Q: How does a small helical binder hold on to a surface rich in glutamine, asparagine and lysine, which water already solvates well? The target is a Sulfobacillus carbonic anhydrase or acetyltransferase of the isoleucine patch superfamily.

Target sequence: MLLKFGEFYPEVGQPIFVAPGSYIIGQVMLGNYVSVWFNAVIRADSAPITIGTGTNIQDNVSIHADPGFPCSIGQNVTVGHNAVIHGAQIASDVLVGMGAIVMNGAKIHPRVLIAAGSLIPQGMEVPEGMLVQGRPARVVRALTEQEIDGIVKSAQHYQQLWIKQGWHFR

Starting 67-residue minibinder: SELAAEFEQKIKEHVEYGVSLIKTAEEDVANGEMTEEELEKFRAQIAAHYETYLAKMQREYEERLAQ

Predicted complex (target, then binder):
């Protein structure tokens, strides 16, 4: 369900998938081929939220922003089930593991893998191409080329799921 | 014109992304991860989208020219 907040109504690209039970509120911009899965909530009532082409926002994900902490998510990002993205800047080709928490002011560079259940503290900057994990998260190692390719392919495989079904918003 | 170039670039980028999805699906069939039947459904959905999209972009371009 798309909802207005103040003067702002969500702007969406095409094609997209917006699952039943999901809510997208306020100053939200979705690129092309974005999918928002069941019971996800994207609420831009304090600062804008942008989500780039090809990104999937999986079941029960919460995305919110605070004043001074807009949220941006790049292209071909996978945001795993039950993740929380709060006022963070996430670049392209990132995988946010299920149940991860990414807090205000965090900056995630391209081709990063955030392990499932990790907590990215406020203001943490994660260099390009790294695996991070833990609560609080630490940089563990560089990703292999195979792992990086897997991130991009995972996002594209998620496109196949709703497109093959003919699931289409509007 | 600048308007025409704007529309051409927007369409090019959108089509190129769709082509990349088809290439990945074709690789999945070759690897046994997708069936030929599933690939045909996927191609049909992508084609239907671009047919609608191109018609919409043409109408939008013509409306902008008339302003």
């Amino acid at each position: 369900m798309l909802l207005k907040f103040g003067e702002f109504y969500p702007e969406v690209g095409q094609p997209i998938f917006v699952a039943p039970g999901s809510y997208i509120i306020g100053q939200v911009m979705l690129g092309n081929y974005v999918s928002v899965w069941f019971n996800a909530v994207i609420r831009a009532d304090s600062a804008p939220i942008t989500i780039g082409t090809g990104t999937n926002i999986q079941d029960n994900v919460s995305i919110h922003a605070d004043p001074g902490f807009p949220c941006s998510i790049g292209q071909n990002v996978t945001v795993g089930h039950n993740a929380v993205i709060h006022g963070a800047q996430i670049a392209s080709d990132v995988l946010v593991g299920m149940g991860a928490i990414v807090m205000n002011g965090a900056k995630i560079h391209p081709r990063v893998l955030i392990a499932a259940g990790s907590l990215i503290p406020q203001g943490m900057e994660v260099p390009e191409g790294m695996l991070v994990q833990g609560r609080p998260a630490r940089v563990v190692r560089a990703l292999t080329e195979q792992e990086i390719d897997g991130i991009v392919k995972s996002a594209q495989h998620y496109q196949q799921l709703w497109i093959k079904q003919g699931w289409h918003f509007r | 014109s600048e308007l025409a170039a704007e529309f051409e670039q927007k369409i090019k980028e959108h089509v190129e992304y769709g082509v990349s999805l088809i290439k990945t699906a074709e690789e999945d069939v070759a690897n046994g991860e997708m069936t030929e039947e599933e690939l045909e459904k996927f191609r049909a959905q992508i084609a239907a989208h671009y047919e609608t999209y191109l018609a919409k972009m043409q109408r939008e371009y013509e409306e902008r020219l008339a302003q």

A: It combines polar contacts with nonpolar packing. Binder helix 1 runs from target loop residues Q14, N32 and Y33 to a target helix bearing K153, Q156 and Q160. Binder helix 2 meets target P15, I163 and K164. All structures and outcomes here are computed rather than measured, so real binding may differ.

Q: The starting design is the current lead. What do H14→N and Y17→H do in trial 1?

A: Predicted binding is far weaker. In the lead, binder H14 hydrogen-bonds to target N32 and the Q14 backbone, while binder Y17 bonds to target N76 and Q159. Both replacements are shorter, but the variant has no reliable pose to show which matters.

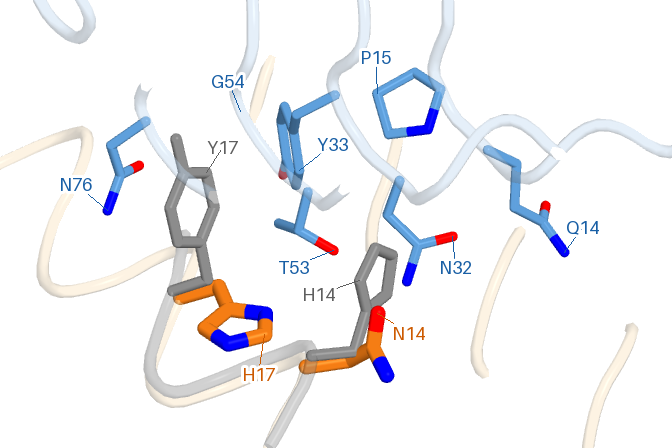
H14→N and Y17→H overlaid on the earlier pose near target Q14, N32 and Y33, with old side chains gray, new ones orange and target residues blue. The close-ups each come from a single predicted structure, whose polar contacts are dashed; the text follows the consensus of the predictions, so the two can differ.

Q: What about S20→D and I46→L in trial 2?

A: Computed binding goes down sharply. Binder S20 hydrogen-bonds to target Q156, which the aspartate only grazes. Leucine still rests against target I163, so the lost bond and added charge are plausible causes, though neither mutation is isolated.

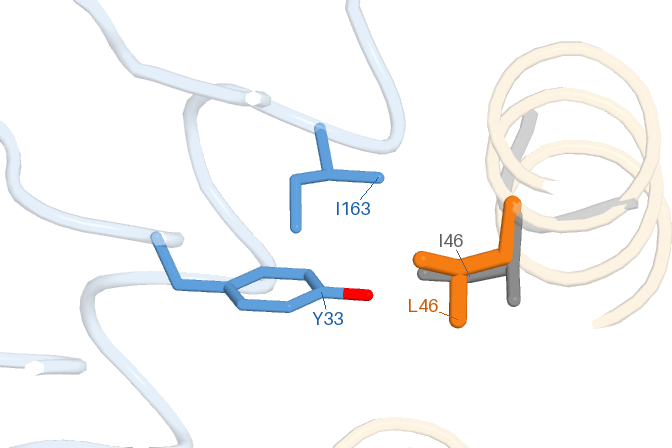
I46→L beside target Y33 and I163.

Q: Trial 3 pairs I46→W with Y50→F. What happens?

A: Predicted affinity is much lower. Binder position 46 leaves target I163 to pack against and hydrogen-bond with Y33. Binder F50, lacking a hydroxyl, loses its own bond to that tyrosine, while binder H14 gains one. The new bonds apparently do not make up for what is disturbed.

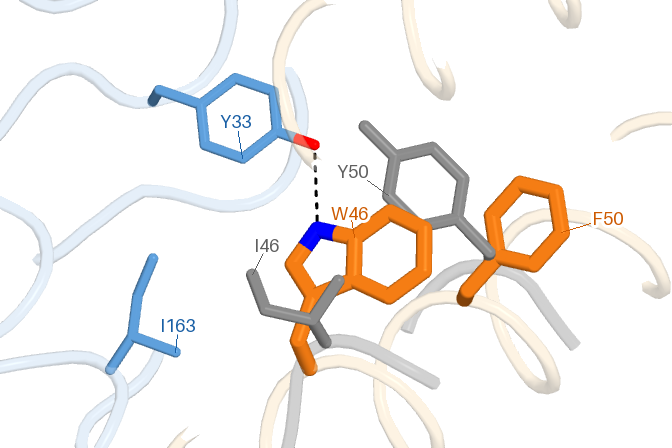
I46→W and Y50→F with target Y33 and I163.

Q: And L21→I with Y53→K in trial 4?

A: The variant underperforms badly in silico and cannot be placed with confidence. In the lead, binder L21 nestles among target Y33, Q156 and Q159, and binder Y53 lies against target Q14. Isoleucine branches closer to the backbone and may fit poorly, but the loss of the aromatic ring could also matter.

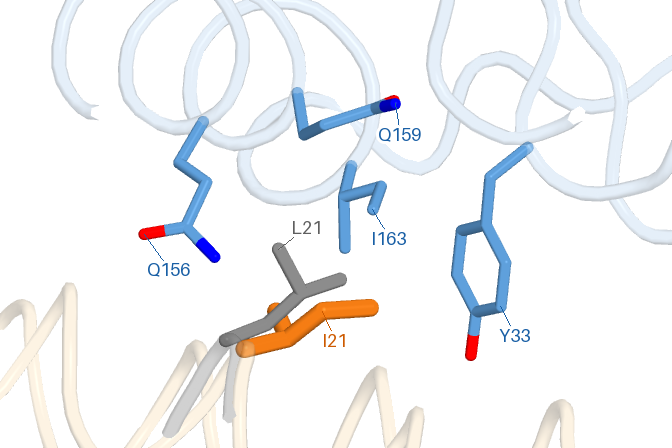
L21→I overlaid on the earlier pose among target Y33, Q156 and Q159.

Q: How do H14→F and T24→S fare in trial 5?

A: The predicted effect is strongly negative. Phenylalanine touches target P15, N32 and Y33 but cannot make histidine's hydrogen bonds. Serine stays against target Q156 without threonine's bond, and the salt bridge from binder E38 to target K164 disappears. Packing seems a poor substitute for these polar links.

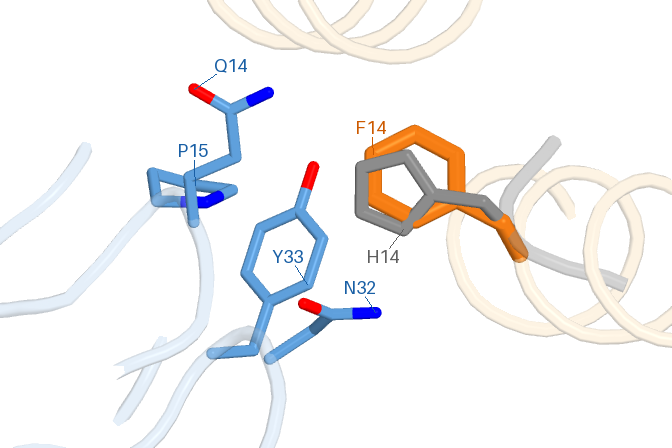
H14→F near target Q14, P15, N32 and Y33.

Q: Trial 6 brings L21→S and D28→S. What is the result?

A: Computed binding drops steeply, and no dependable pose emerges. Serine has little of the nonpolar bulk that leucine sets against target Y33. It also lacks the carboxylate through which binder D28 bonds to target H157 and Q160. Either loss could be responsible.

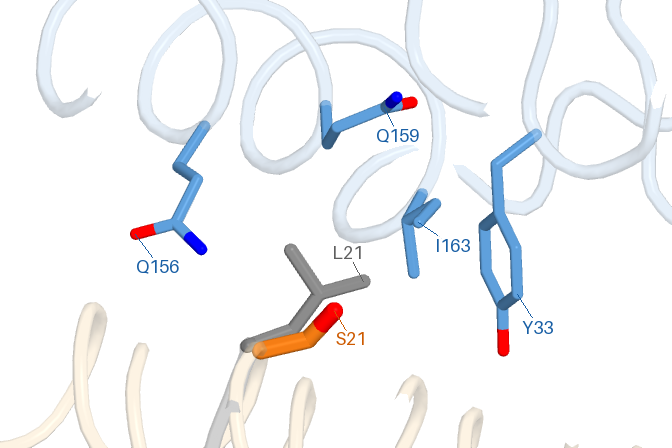
L21→S superimposed on the earlier pose by target Y33, Q156 and Q159.

Q: What comes of H14→N with Y17→T in trial 7?

A: Predicted affinity is far lower. Asparagine keeps the bond to the target Q14 backbone and trades N32 for Y33 as its other partner. Threonine touches target Y33 but no longer reaches T53, N76 or Q159. Farther along, binder E27 and D28 lose their links to target K153 and H157 respectively, suggesting that the helix sits differently.

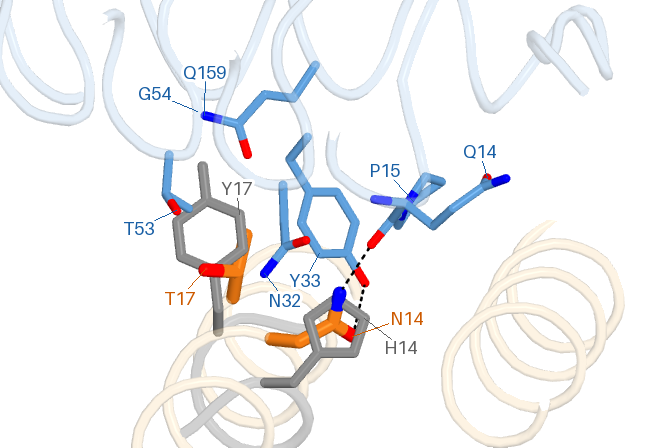
H14→N and Y17→T near target Q14, Y33, T53 and Q159.

Q: And trial 8, L21→F with I46→R?

A: Predicted binding is much weaker, and the binder's placement is uncertain. Phenylalanine may crowd the space leucine fills by target Y33, while arginine puts a charge where isoleucine meets the nonpolar target I163.

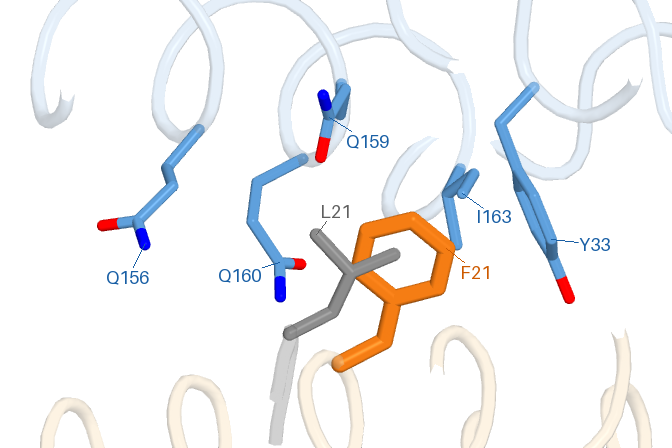
L21→F among target Y33, Q156, Q159 and I163.

Q: What do Y17→W and A25→V give in trial 9?

A: A large negative predicted effect, with no trustworthy pose. Tryptophan may be too broad for tyrosine's place against target Y33 and T53. Valine adds bulk where alanine just brushes target Q160, and it is less suited to a helix.

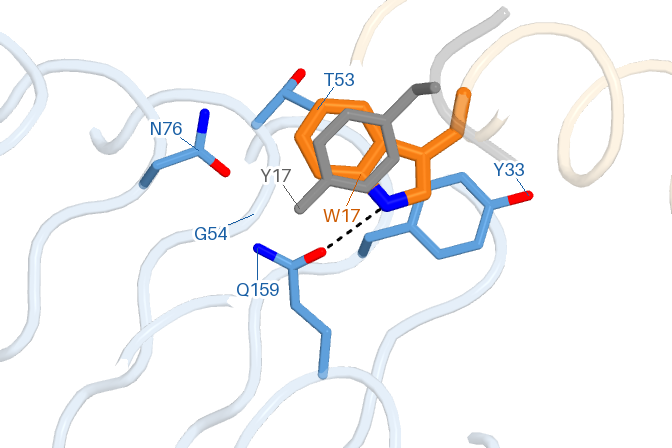
Y17→W near target Y33, T53, N76 and Q159.

Q: Trial 10 combines A25→Q and E38→D. How does it compare?

A: It greatly underperforms the current lead in silico. Aspartate preserves the charge but may fall short of glutamate's salt bridge to target K164, and glutamine needs more room beside target Q160. Without a settled pose, both ideas remain conjecture.

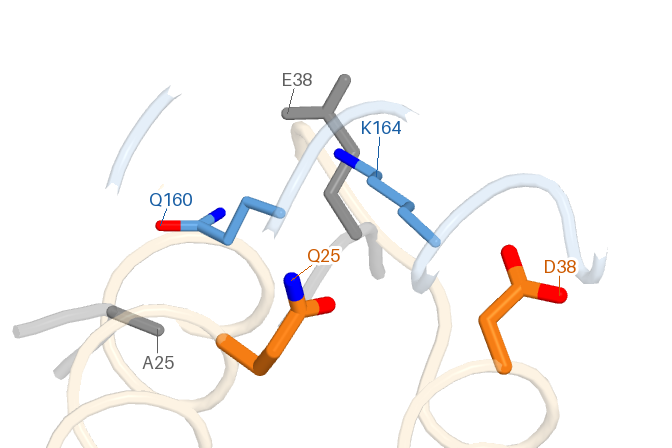
A25→Q and E38→D with target Q160 and K164.

Q: What about Y17→F and Y50→I in trial 11?

A: Predicted affinity is higher, and this becomes the current lead. Binder F17 gives up the bonds to target N76 and Q159, stays against Y33 and T53, and adds G54. Binder I50 loses tyrosine's bond to target Y33 and makes no lasting contact. Elsewhere, binder Q45 bonds to the target I163 backbone, and binder T52 replaces H49 against target Q14. Both hydroxyls appear dispensable here, perhaps because shedding their water offsets their bonds, but neither mutation can be credited alone.

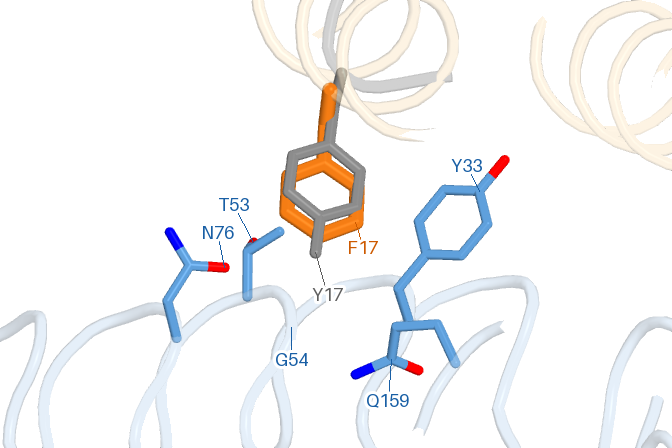
Y17→F beside target Y33, T53 and G54.

Q: From that lead, what do F7→Y and H49→F do in trial 12?

A: Computed binding goes up, and both mutations carry forward. Binder H49 rests only on target P15, whereas phenylalanine also reaches Y33, I163 and H168, although binder I46 loses contact with I163. A nonpolar ring plausibly suits this cluster of rings and aliphatic carbon. Binder position 7 has no stable target contact either way, but an indirect contribution is possible.

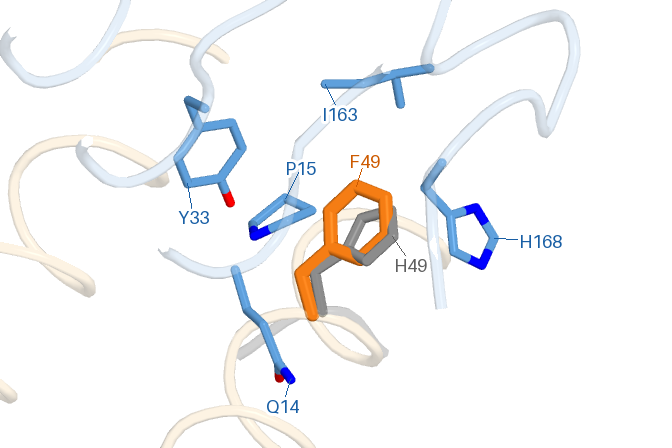
H49→F among target P15, Y33, I163 and H168.

Q: Trial 13 makes L21→S and D28→H. What follows?

A: Predicted binding is far weaker, with no convincing arrangement of the complex. Serine again removes leucine's packing surface, and histidine replaces the acid facing target H157 and Q160. As in trial 6, the two effects cannot be separated.

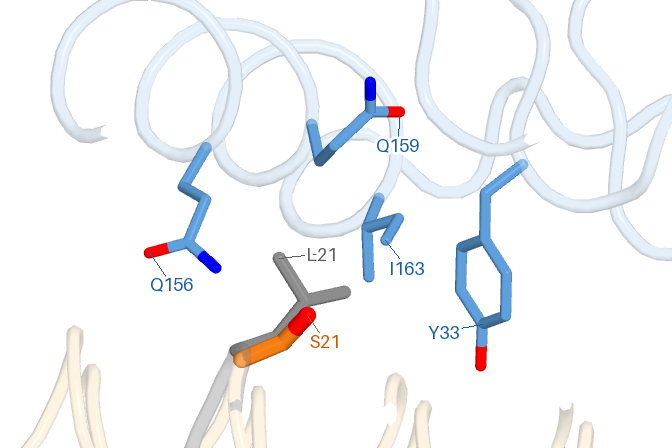
L21→S laid over the earlier pose near target Y33, Q156 and Q159.

Q: And S20→D with A25→R in trial 14?

A: Computed binding goes down a long way. The hydroxyl that bonds to target Q156 is gone, and a long cation near target Q160 might crowd the interface. The pose is too uncertain to confirm either explanation.

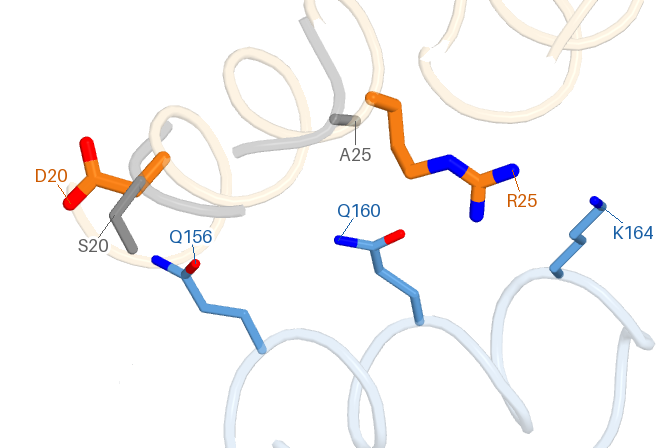
S20→D and A25→R with target Q156, Q160 and K164.

Q: How does trial 15 turn out, with H14→N and F49→H?

A: Predicted affinity is lower. Asparagine only skims target Q14, N32 and Y33, losing the backbone bond. Binder H49 keeps target P15 and H168 but releases Y33 and I163, while binder I46 returns to I163. Looser contact at both mutated positions may contribute.

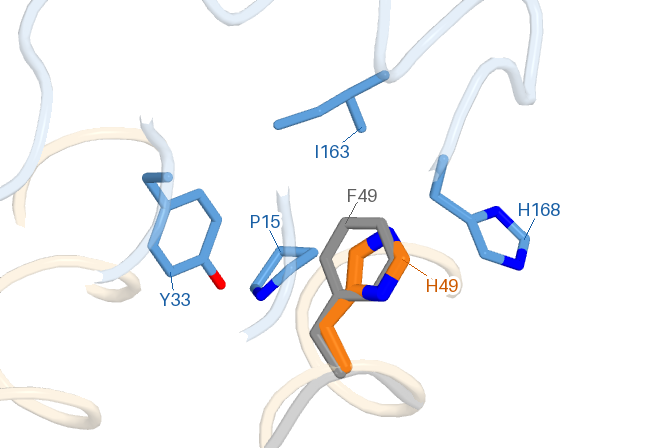
F49→H beside target P15, Y33, I163 and H168.

Q: What is the effect of E38→G and F49→Y in trial 16?

A: The predicted effect is negative. Tyrosine keeps all of phenylalanine's partners, whereas glycine loses the salt bridge to target K164 and may loosen the helix. That points toward E38→G, though a cost from the added hydroxyl cannot be excluded.

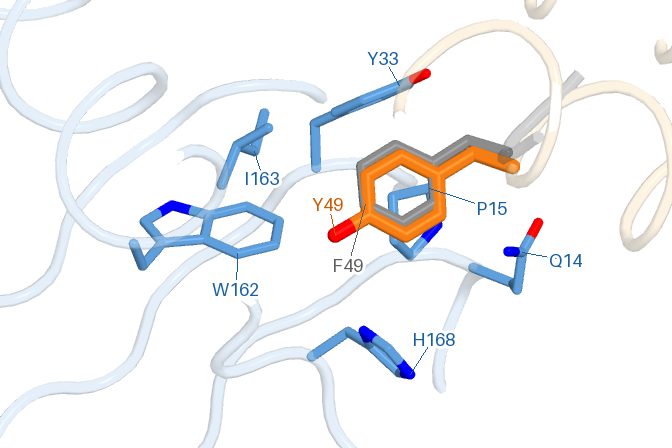
F49→Y among target P15, Y33, I163 and H168.

Q: Trial 17 introduces F17→H and L54→K. What happens?

A: Predicted binding is stronger, making this the current lead. Histidine keeps a ring against target Y33 and T53, gives up G54 and hydrogen-bonds to Q159. Binder position 54 has no persistent target contact before or after, and lysine may simply suit an exposed spot. The credit cannot be divided, but histidine is evidently acceptable at binder position 17 in this setting, so trial 1 may reflect H14→N or the different background.

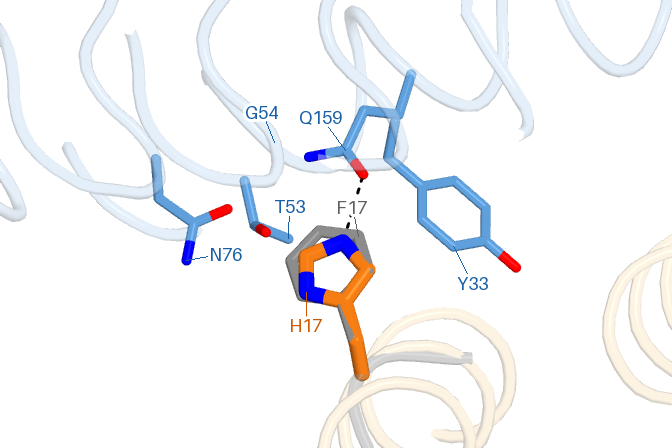
F17→H near target Y33, T53 and Q159.

Q: What about H14→F and S20→H in trial 18?

A: The variant underperforms in silico. Phenylalanine again lies against target P15, N32 and Y33 without bonding to the Q14 backbone. Binder H20 hardly reaches target Q156, serine's hydrogen-bond partner. Either missing bond could explain the decline.

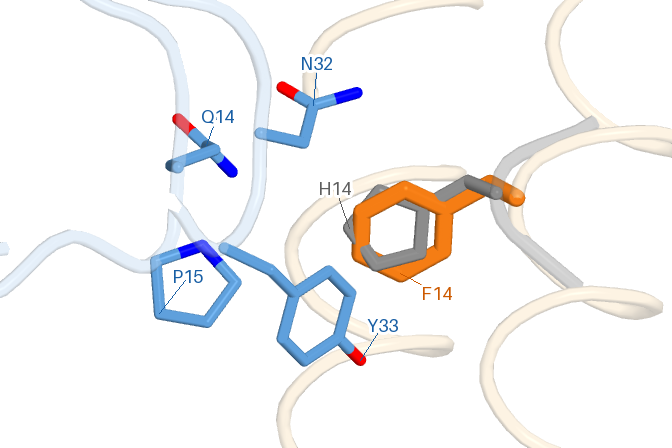
H14→F beside target Q14, P15, N32 and Y33.

Q: And S20→N with T52→N in trial 19?

A: Predicted affinity is essentially unchanged, so the current lead stays. Binder N20 loses the bond to target Q156, and binder position 52 only grazes target Q14 with either side chain. Serine's bond therefore looks expendable, and its loss alone probably does not explain trials 2, 14 and 18.

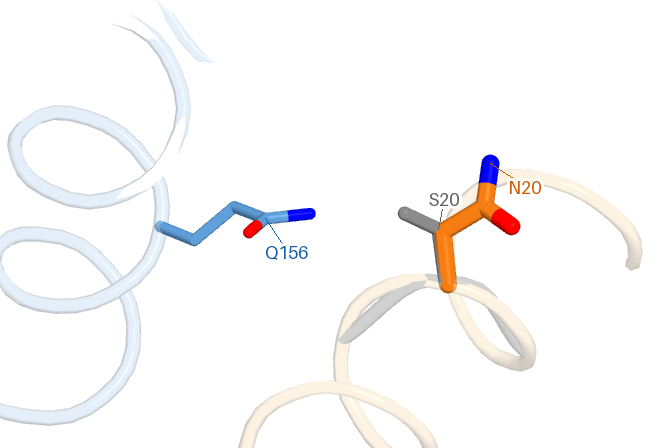
S20→N next to target Q156.

Q: Which design is best overall?

A: The lead from trial 17, which carries F7→Y, Y17→H, H49→F, Y50→I and L54→K relative to the start. Its predicted binding is far stronger than the starting design's, and its interface is modelled with confidence.

Final sequence: SELAAEYEQKIKEHVEHGVSLIKTAEEDVANGEMTEEELEKFRAQIAAFIETYKAKMQREYEERLAQ

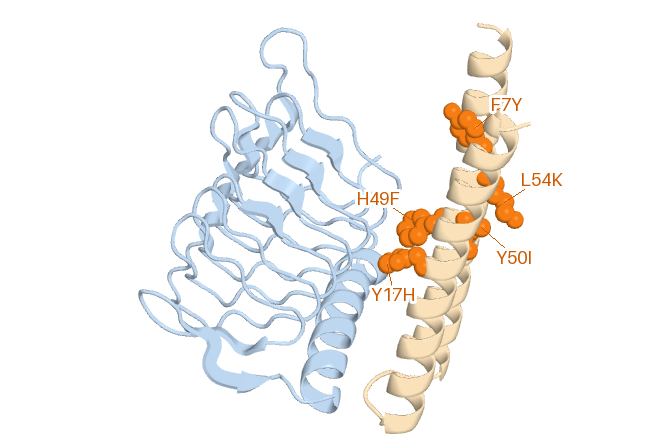
The whole final complex, with the target pale blue, the binder pale orange and side chains that differ from the start as orange spheres.

Q: What does this target want from a binder?

A: The predictions favor close packing around target Y33 and I163, bordered by polar contacts. On the binder, that means leucine at 21, phenylalanine at 49 spanning target P15, Y33, I163 and H168, and a modest ring such as histidine or phenylalanine at 17. Binder F42 and Q45, never varied, also cover target I163.

Around that core, the favored design keeps binder H14 bonded to the target Q14 backbone and binder T24 bonded to target Q156, with a small neutral polar residue at 20. Binder acids E27, D28 and E38 face target K153, H157 and K164, respectively.

Because the mutations come in pairs, warnings about single positions are inferences. The predictions disfavor variants that replace binder H14 or L21, put threonine or tryptophan at 17, place aspartate or histidine at 20, enlarge A25, swap out I46, or alter the acids at 28 and 38.